# Fitting a nanobody to a bacterial GIY-YIG nuclease family protein

The site on this bacterial GIY-YIG nuclease family protein posed a mixed chemical problem. Leucines and aromatic rings lay among charged side chains and exposed backbone, so a binder had to cover greasy surface without leaving polar groups buried and unpaired.

Target sequence: MPQHEYFVYIMASSTGTLYVGVTSNLEKRVVEHQQGLIEGFTKKYGCNKLIYFEQTSDVRSALEREKQIKNWRREKKQNLLKTLNPQWKDLSLEW

Starting nanobody (VHH): QVQLVESGGGLVQPGRSLRLSCAASGYSSPIWTAAWYRQAPGKQRELVASIIGPSVTNYADSVKGRFTISRDNGKNTVYLQMNSLKPEDTAVYYCNVSPDYYWGQGTQVTVSS

All structures and binding outcomes described here were computed, not measured. Numbering runs sequentially along each chain and follows no antibody scheme. Each mutant was made from, and compared with, the best binder so far, called the working design.

## 1. W32N + V56T

In the binder's CDR1 loop, Trp32 lay against target Phe53 and Gln55 and hydrogen-bonded to the latter through its backbone. Val56 in CDR2 touched target Lys89 and Leu91. The predicted effect of the pair on binding was unfavorable.

No reliable pose emerged. Both replacements reduced nonpolar surface, so either could have cost packing.

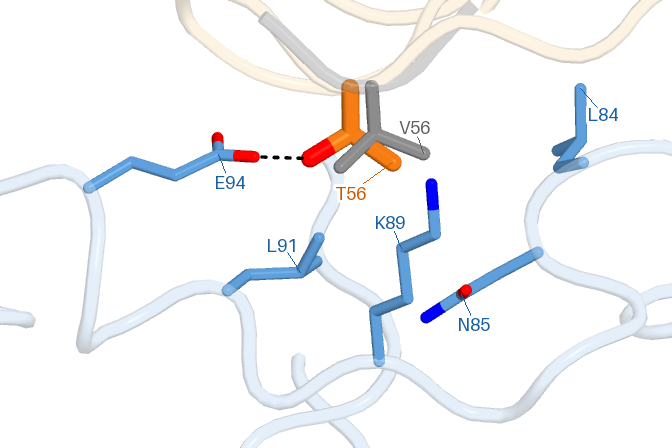
V56T near target Lys89 and Leu91, with the old side chain gray, the new one orange and target residues blue. Dashes in these pictures mark polar contacts in a single prediction; a bond that most other predictions lack is treated as absent in the text.

## 2. G53E + D100R

Gly53 in CDR2 grazed target Phe53, while Asp100 in CDR3 just reached target Arg65 and Trp72. With these replacements, the binder was predicted to bind far less tightly.

The complex could not be modelled with confidence. Glutamate may have lacked room, or arginine may have been repelled by target Arg65.

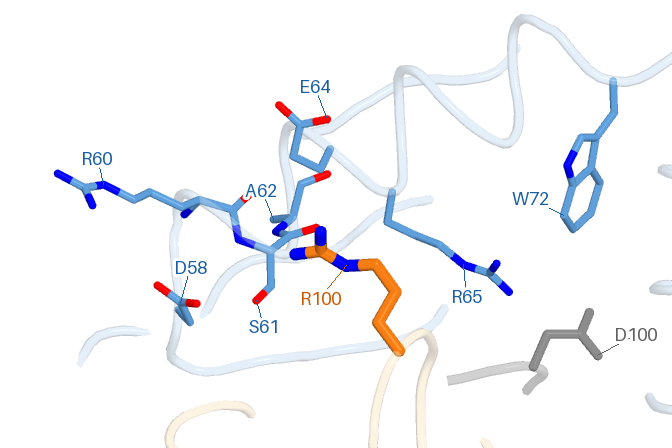
D100R laid onto the earlier pose, near target Arg65 and Trp72.

## 3. Y27R + Y101F

Tyr27 in CDR1 rested on target Gln55 and hydrogen-bonded to its backbone, and Tyr101 in CDR3 leaned on target Arg65. Introduced together, the replacements impaired predicted binding.

The binder's placement was uncertain, leaving no contacts to show which tyrosine was missed.

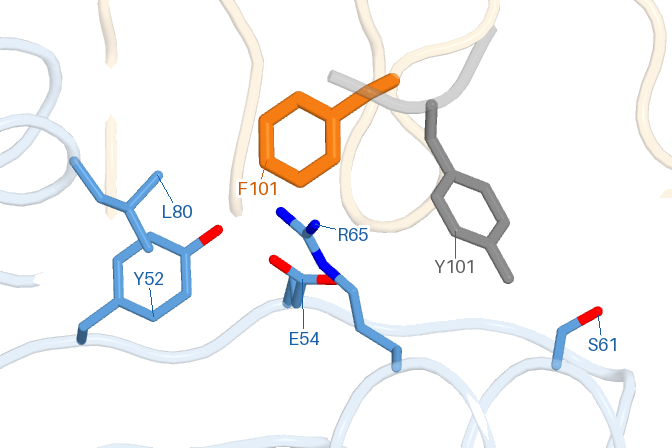
Y101F laid onto the earlier pose, near target Ser61 and Arg65.

## 4. S50Q + Y101F

Ser50 in CDR2 hydrogen-bonded to the backbone of target Thr83, while binder Tyr101 met target Arg65. Once both were replaced, the modelled interaction weakened sharply.

No dependable pose remained. Glutamine may have been too long to reproduce serine's bond, although its effect was not isolated.

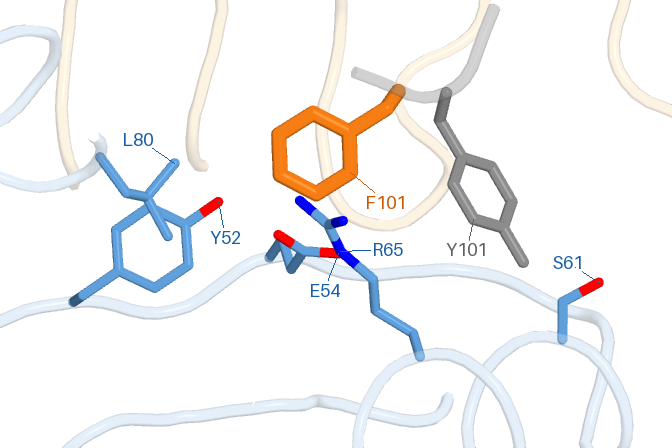
Y101F superimposed on the earlier pose, with target Glu54, Ser61 and Arg65.

## 5. S28G + S50N

Ser28 in CDR1 touched target Gln3, and binder Ser50 held the backbone of target Thr83. The computed verdict on this mutant was strongly unfavorable.

Its geometry was unresolved. Even asparagine may have crowded position 50, or glycine may have loosened CDR1.

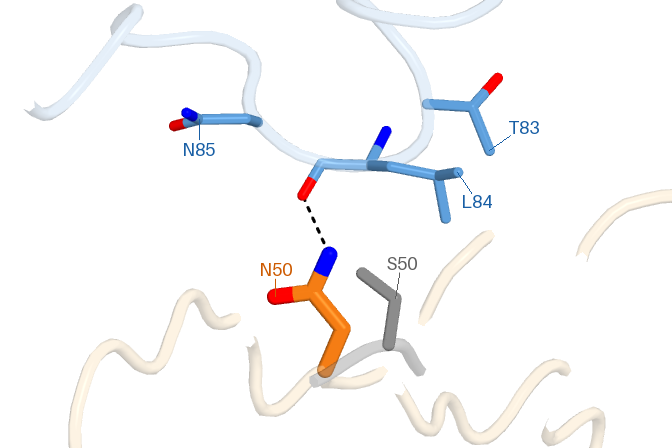
S50N beside target Thr83, Leu84 and Asn85.

## 6. S50M + S98L

Both binder serines made hydrogen bonds, Ser50 to the backbone of target Thr83 and Ser98, in CDR3, to target Glu54. With methionine and leucine there, the binder was expected to hold much less tightly.

No trustworthy complex resulted. The larger, nonpolar side chains plausibly left polar target groups without partners.

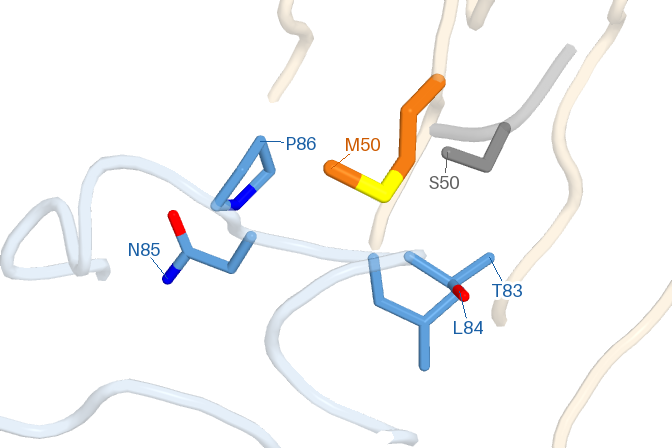
S50M beside target Thr83 and Leu84.

## 7. P30K + Y101R

Pro30 in CDR1 made a backbone hydrogen bond to target Gln55, and binder Tyr101 lay on target Arg65. Together, the replacements improved predicted binding, and this mutant became the working design.

Binder Lys30 only brushed target Gln55. Binder Arg101 stayed against target Arg65 despite their like charges and bonded to the backbone of target Ser61. Elsewhere, binder Asp100 gained a salt bridge to target Lys76, binder Tyr27 gained a backbone bond to target Thr56, and binder Trp32 now bonded to target Gln55 through its side chain instead of its backbone. These links may have outweighed the repulsion.

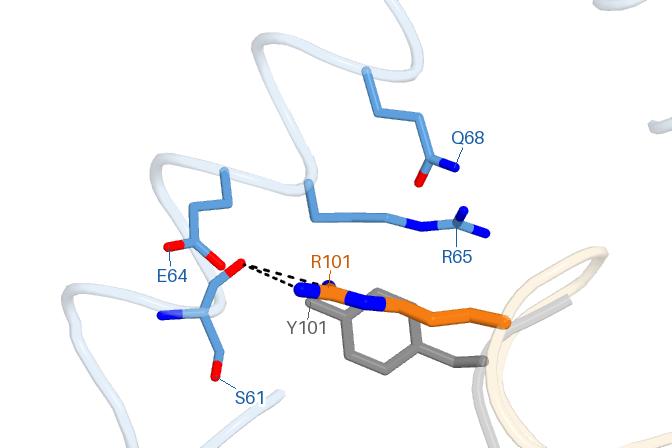
Y101R among target Ser61, Glu64, Arg65 and Gln68.

## 8. S98N

Binder Ser98 now hydrogen-bonded to target Glu54 and Arg65. Once asparagine was introduced, the modelled interaction strengthened, and the replacement was carried forward.

Binder Asn98 rested against target Glu54 with neither bond, and binder Tyr27, Asn58 and Arg101 also lost hydrogen bonds. In CDR1, however, Ser28 bonded to target Ser57, and Ser29 settled against target Gln55 and bonded to its backbone. The local contacts did not explain the gain, which may have reflected a shift in the whole binder's seating.

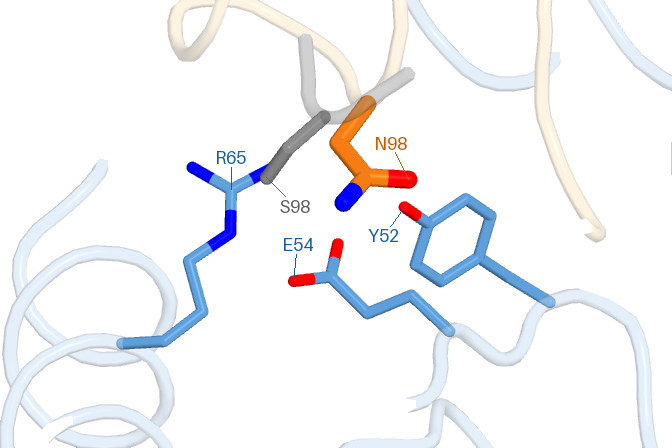
S98N near target Tyr52, Glu54 and Arg65.

## 9. P99R

Pro99 in CDR3 nestled against target Tyr52, Leu80 and Leu84, its backbone bonded to target Arg65. The prediction for arginine here was strongly unfavorable.

The binder could not be placed reliably. This lone replacement probably forced a long, charged chain into a nonpolar hollow while removing proline's restraint on the loop.

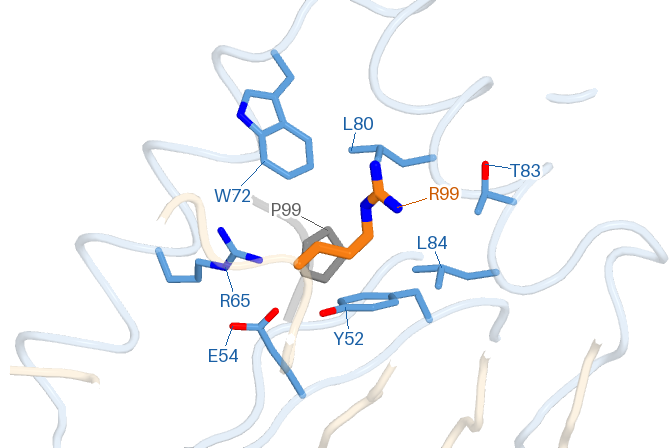
P99R laid onto the earlier pose, near target Tyr52, Leu80 and Leu84.

## 10. S55R + R101P

Ser55 in CDR2 bonded to target Glu94 through both side chain and backbone, and binder Arg101 lay along target Arg65. With both replaced, the binder was predicted to bind far more weakly.

No convincing pose supported a salt bridge to target Glu94. Arginine may have overshot a partner within serine's reach, or proline may have distorted CDR3.

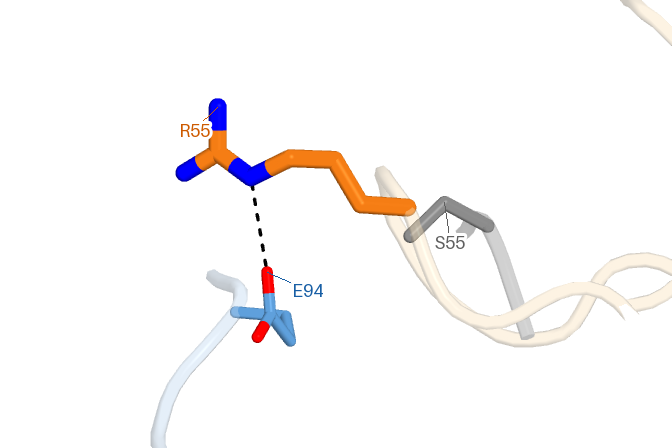
S55R beside target Glu94.

## 11. N58Y

At this stage, Asn58 in CDR2 bonded to the backbone of target Thr83 and touched target Pro86. When introduced, tyrosine impaired computed binding.

The ring kept the proline contact but lost the hydrogen bond, suggesting that packing alone could not stand in for the amide.

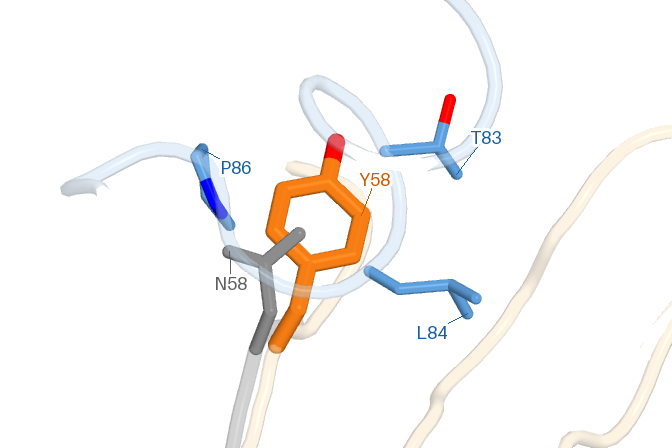
N58Y near target Thr83, Leu84 and Pro86.

## 12. T33A + I52L

Thr33 in CDR1 touched target Tyr52 and Leu84 and bonded to the backbone of target Phe53. Ile52 in CDR2 contacted target Tyr52, Leu84 and Leu91. Once both were replaced, the predicted interaction strengthened greatly, making this the working design.

Binder Ala33 kept only its contact with target Tyr52, while binder Leu52 retained isoleucine's partners and added target Asn85. Binder Ser50 settled against target Thr83 and Leu84, and binder Asn58 regained a bond to the latter's backbone, although binder Trp32 lost its packing against target Gln55. A smaller residue beside a reshaped one may have let CDR2 sit closer, but neither replacement was tested alone.

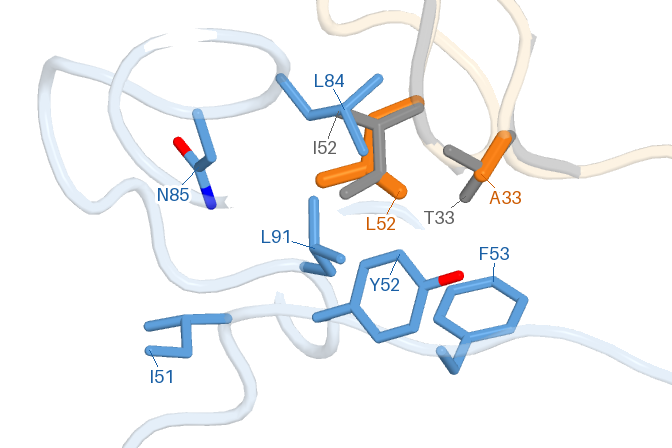
I52L and T33A near target Tyr52, Phe53, Leu84, Asn85 and Leu91.

## 13. A34I

Ala34 in CDR1 made only glancing contact with target Leu84. The computed effect of isoleucine was strongly unfavorable.

No credible pose was available to explain this. The branched side chain may have disturbed the nanobody's own packing beneath the interface.

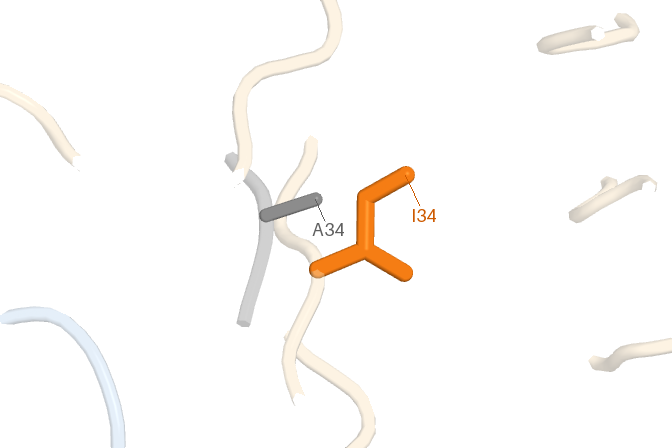
A34I, with no target residue close enough to be drawn.

## 14. K30P

Binder Lys30 scarcely reached target Gln55. With the original proline restored, the binder was predicted to bind about as tightly, and the working design kept lysine.

Proline lay against target Gln55, and binder Ser29 switched its hydrogen bond from the backbone of target Gln55 to that of Ser57. This indifference hinted that Y101R had driven the gain in mutant 7, although the surrounding sequence had since changed.

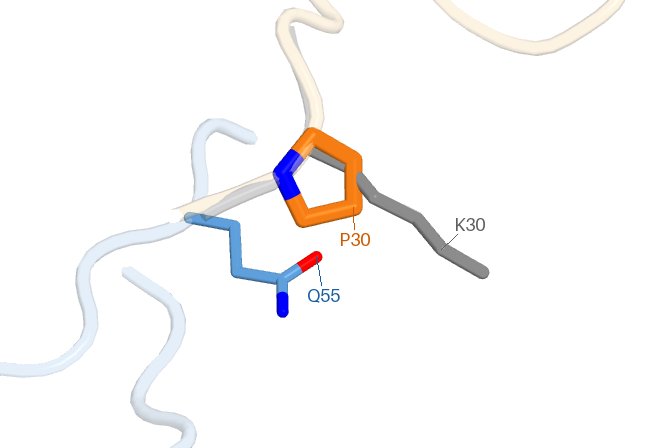
K30P beside target Gln55.

## 15. S50D + S55R

Binder Ser50 now fitted against target Thr83 and Leu84, still bonded to the former's backbone, and binder Ser55 bonded to target Glu94. Replacing both severely impaired predicted binding.

The pose was uncertain. Charged aspartate cannot donate a side-chain hydrogen bond to a backbone carbonyl, a plausible cause, though S55R may also have contributed.

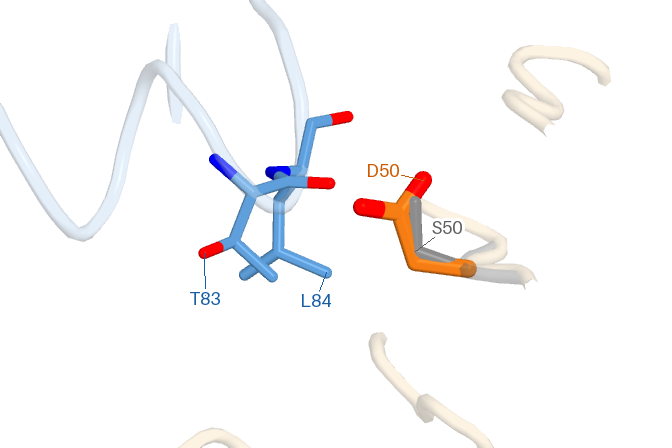
S50D laid onto the earlier pose, beside target Thr83 and Leu84.

## 16. S29F + N58L

Binder Ser29 touched target Gln55 and Thr56 and bonded to the former's backbone. Binder Asn58 bonded to the backbone of target Leu84 and touched target Pro86. Once both were replaced, the modelled interaction weakened greatly.

No firm arrangement emerged. Neither new side chain could hydrogen-bond, so anchors in both loops were probably lost.

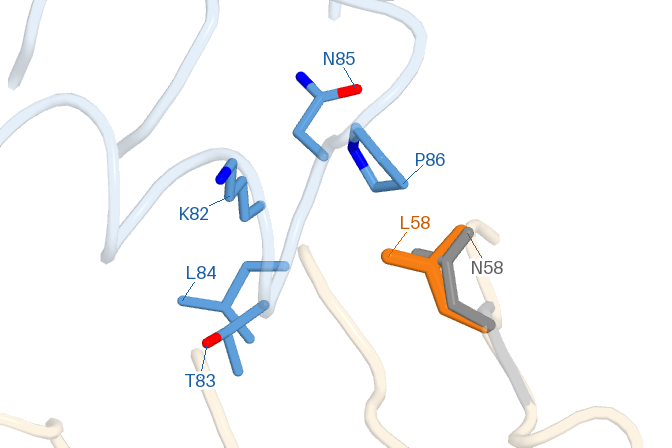
N58L laid onto the earlier pose, near target Leu84 and Pro86.

## 17. S50D + S55G

Binder Ser50 and Ser55 offered their hydroxyls to the target's Thr83 backbone and Glu94, respectively. The prediction for this pair was strongly unfavorable.

Again the binder lacked a reliable placement. Aspartate had now fared badly alongside both a large and a tiny residue at position 55, casting suspicion on it, but both mutants also removed the Ser55 hydroxyl.

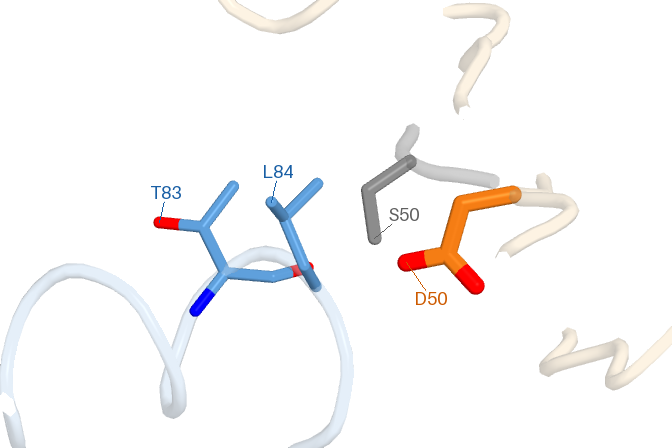
S50D beside target Thr83 and Leu84.

## What this target wants from a binder

The best design was mutant 12, carrying P30K + T33A + I52L + S98N + Y101R. Its interface was confidently modelled, and its predicted binding was far better than the starting nanobody's.

Final sequence: QVQLVESGGGLVQPGRSLRLSCAASGYSSKIWAAAWYRQAPGKQRELVASILGPSVTNYADSVKGRFTISRDNGKNTVYLQMNSLKPEDTAVYYCNVNPDRYWGQGTQVTVSS

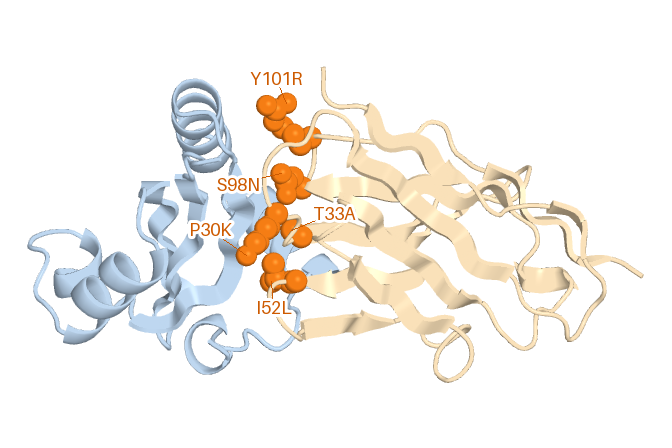
The final complex, with the target pale blue, the binder pale orange and side chains that differ from the start as orange spheres.

The predictions favored a compact nonpolar center, with binder Ala33, Leu52 and Pro99 covering the patch around target Tyr52 and Leu84, flanked by binder Trp32 and Val56. Around it, they favored short polar side chains: binder Ser29, Ser50 and Asn58 bonded to target backbone, and binder Ser55 to target Glu94. In CDR3, they favored Asn98 and probably Arg101, with Asp100 paired to target Lys76. Binder position 30 accepted either lysine or proline.

Single replacements argued against arginine at binder position 99, isoleucine at 34 and tyrosine at 58. Every mutant that replaced binder Ser50 or Ser55 also fared far worse, though always with a second change. Overall, the predictions favored modest reshaping over added bulk or charge at the center.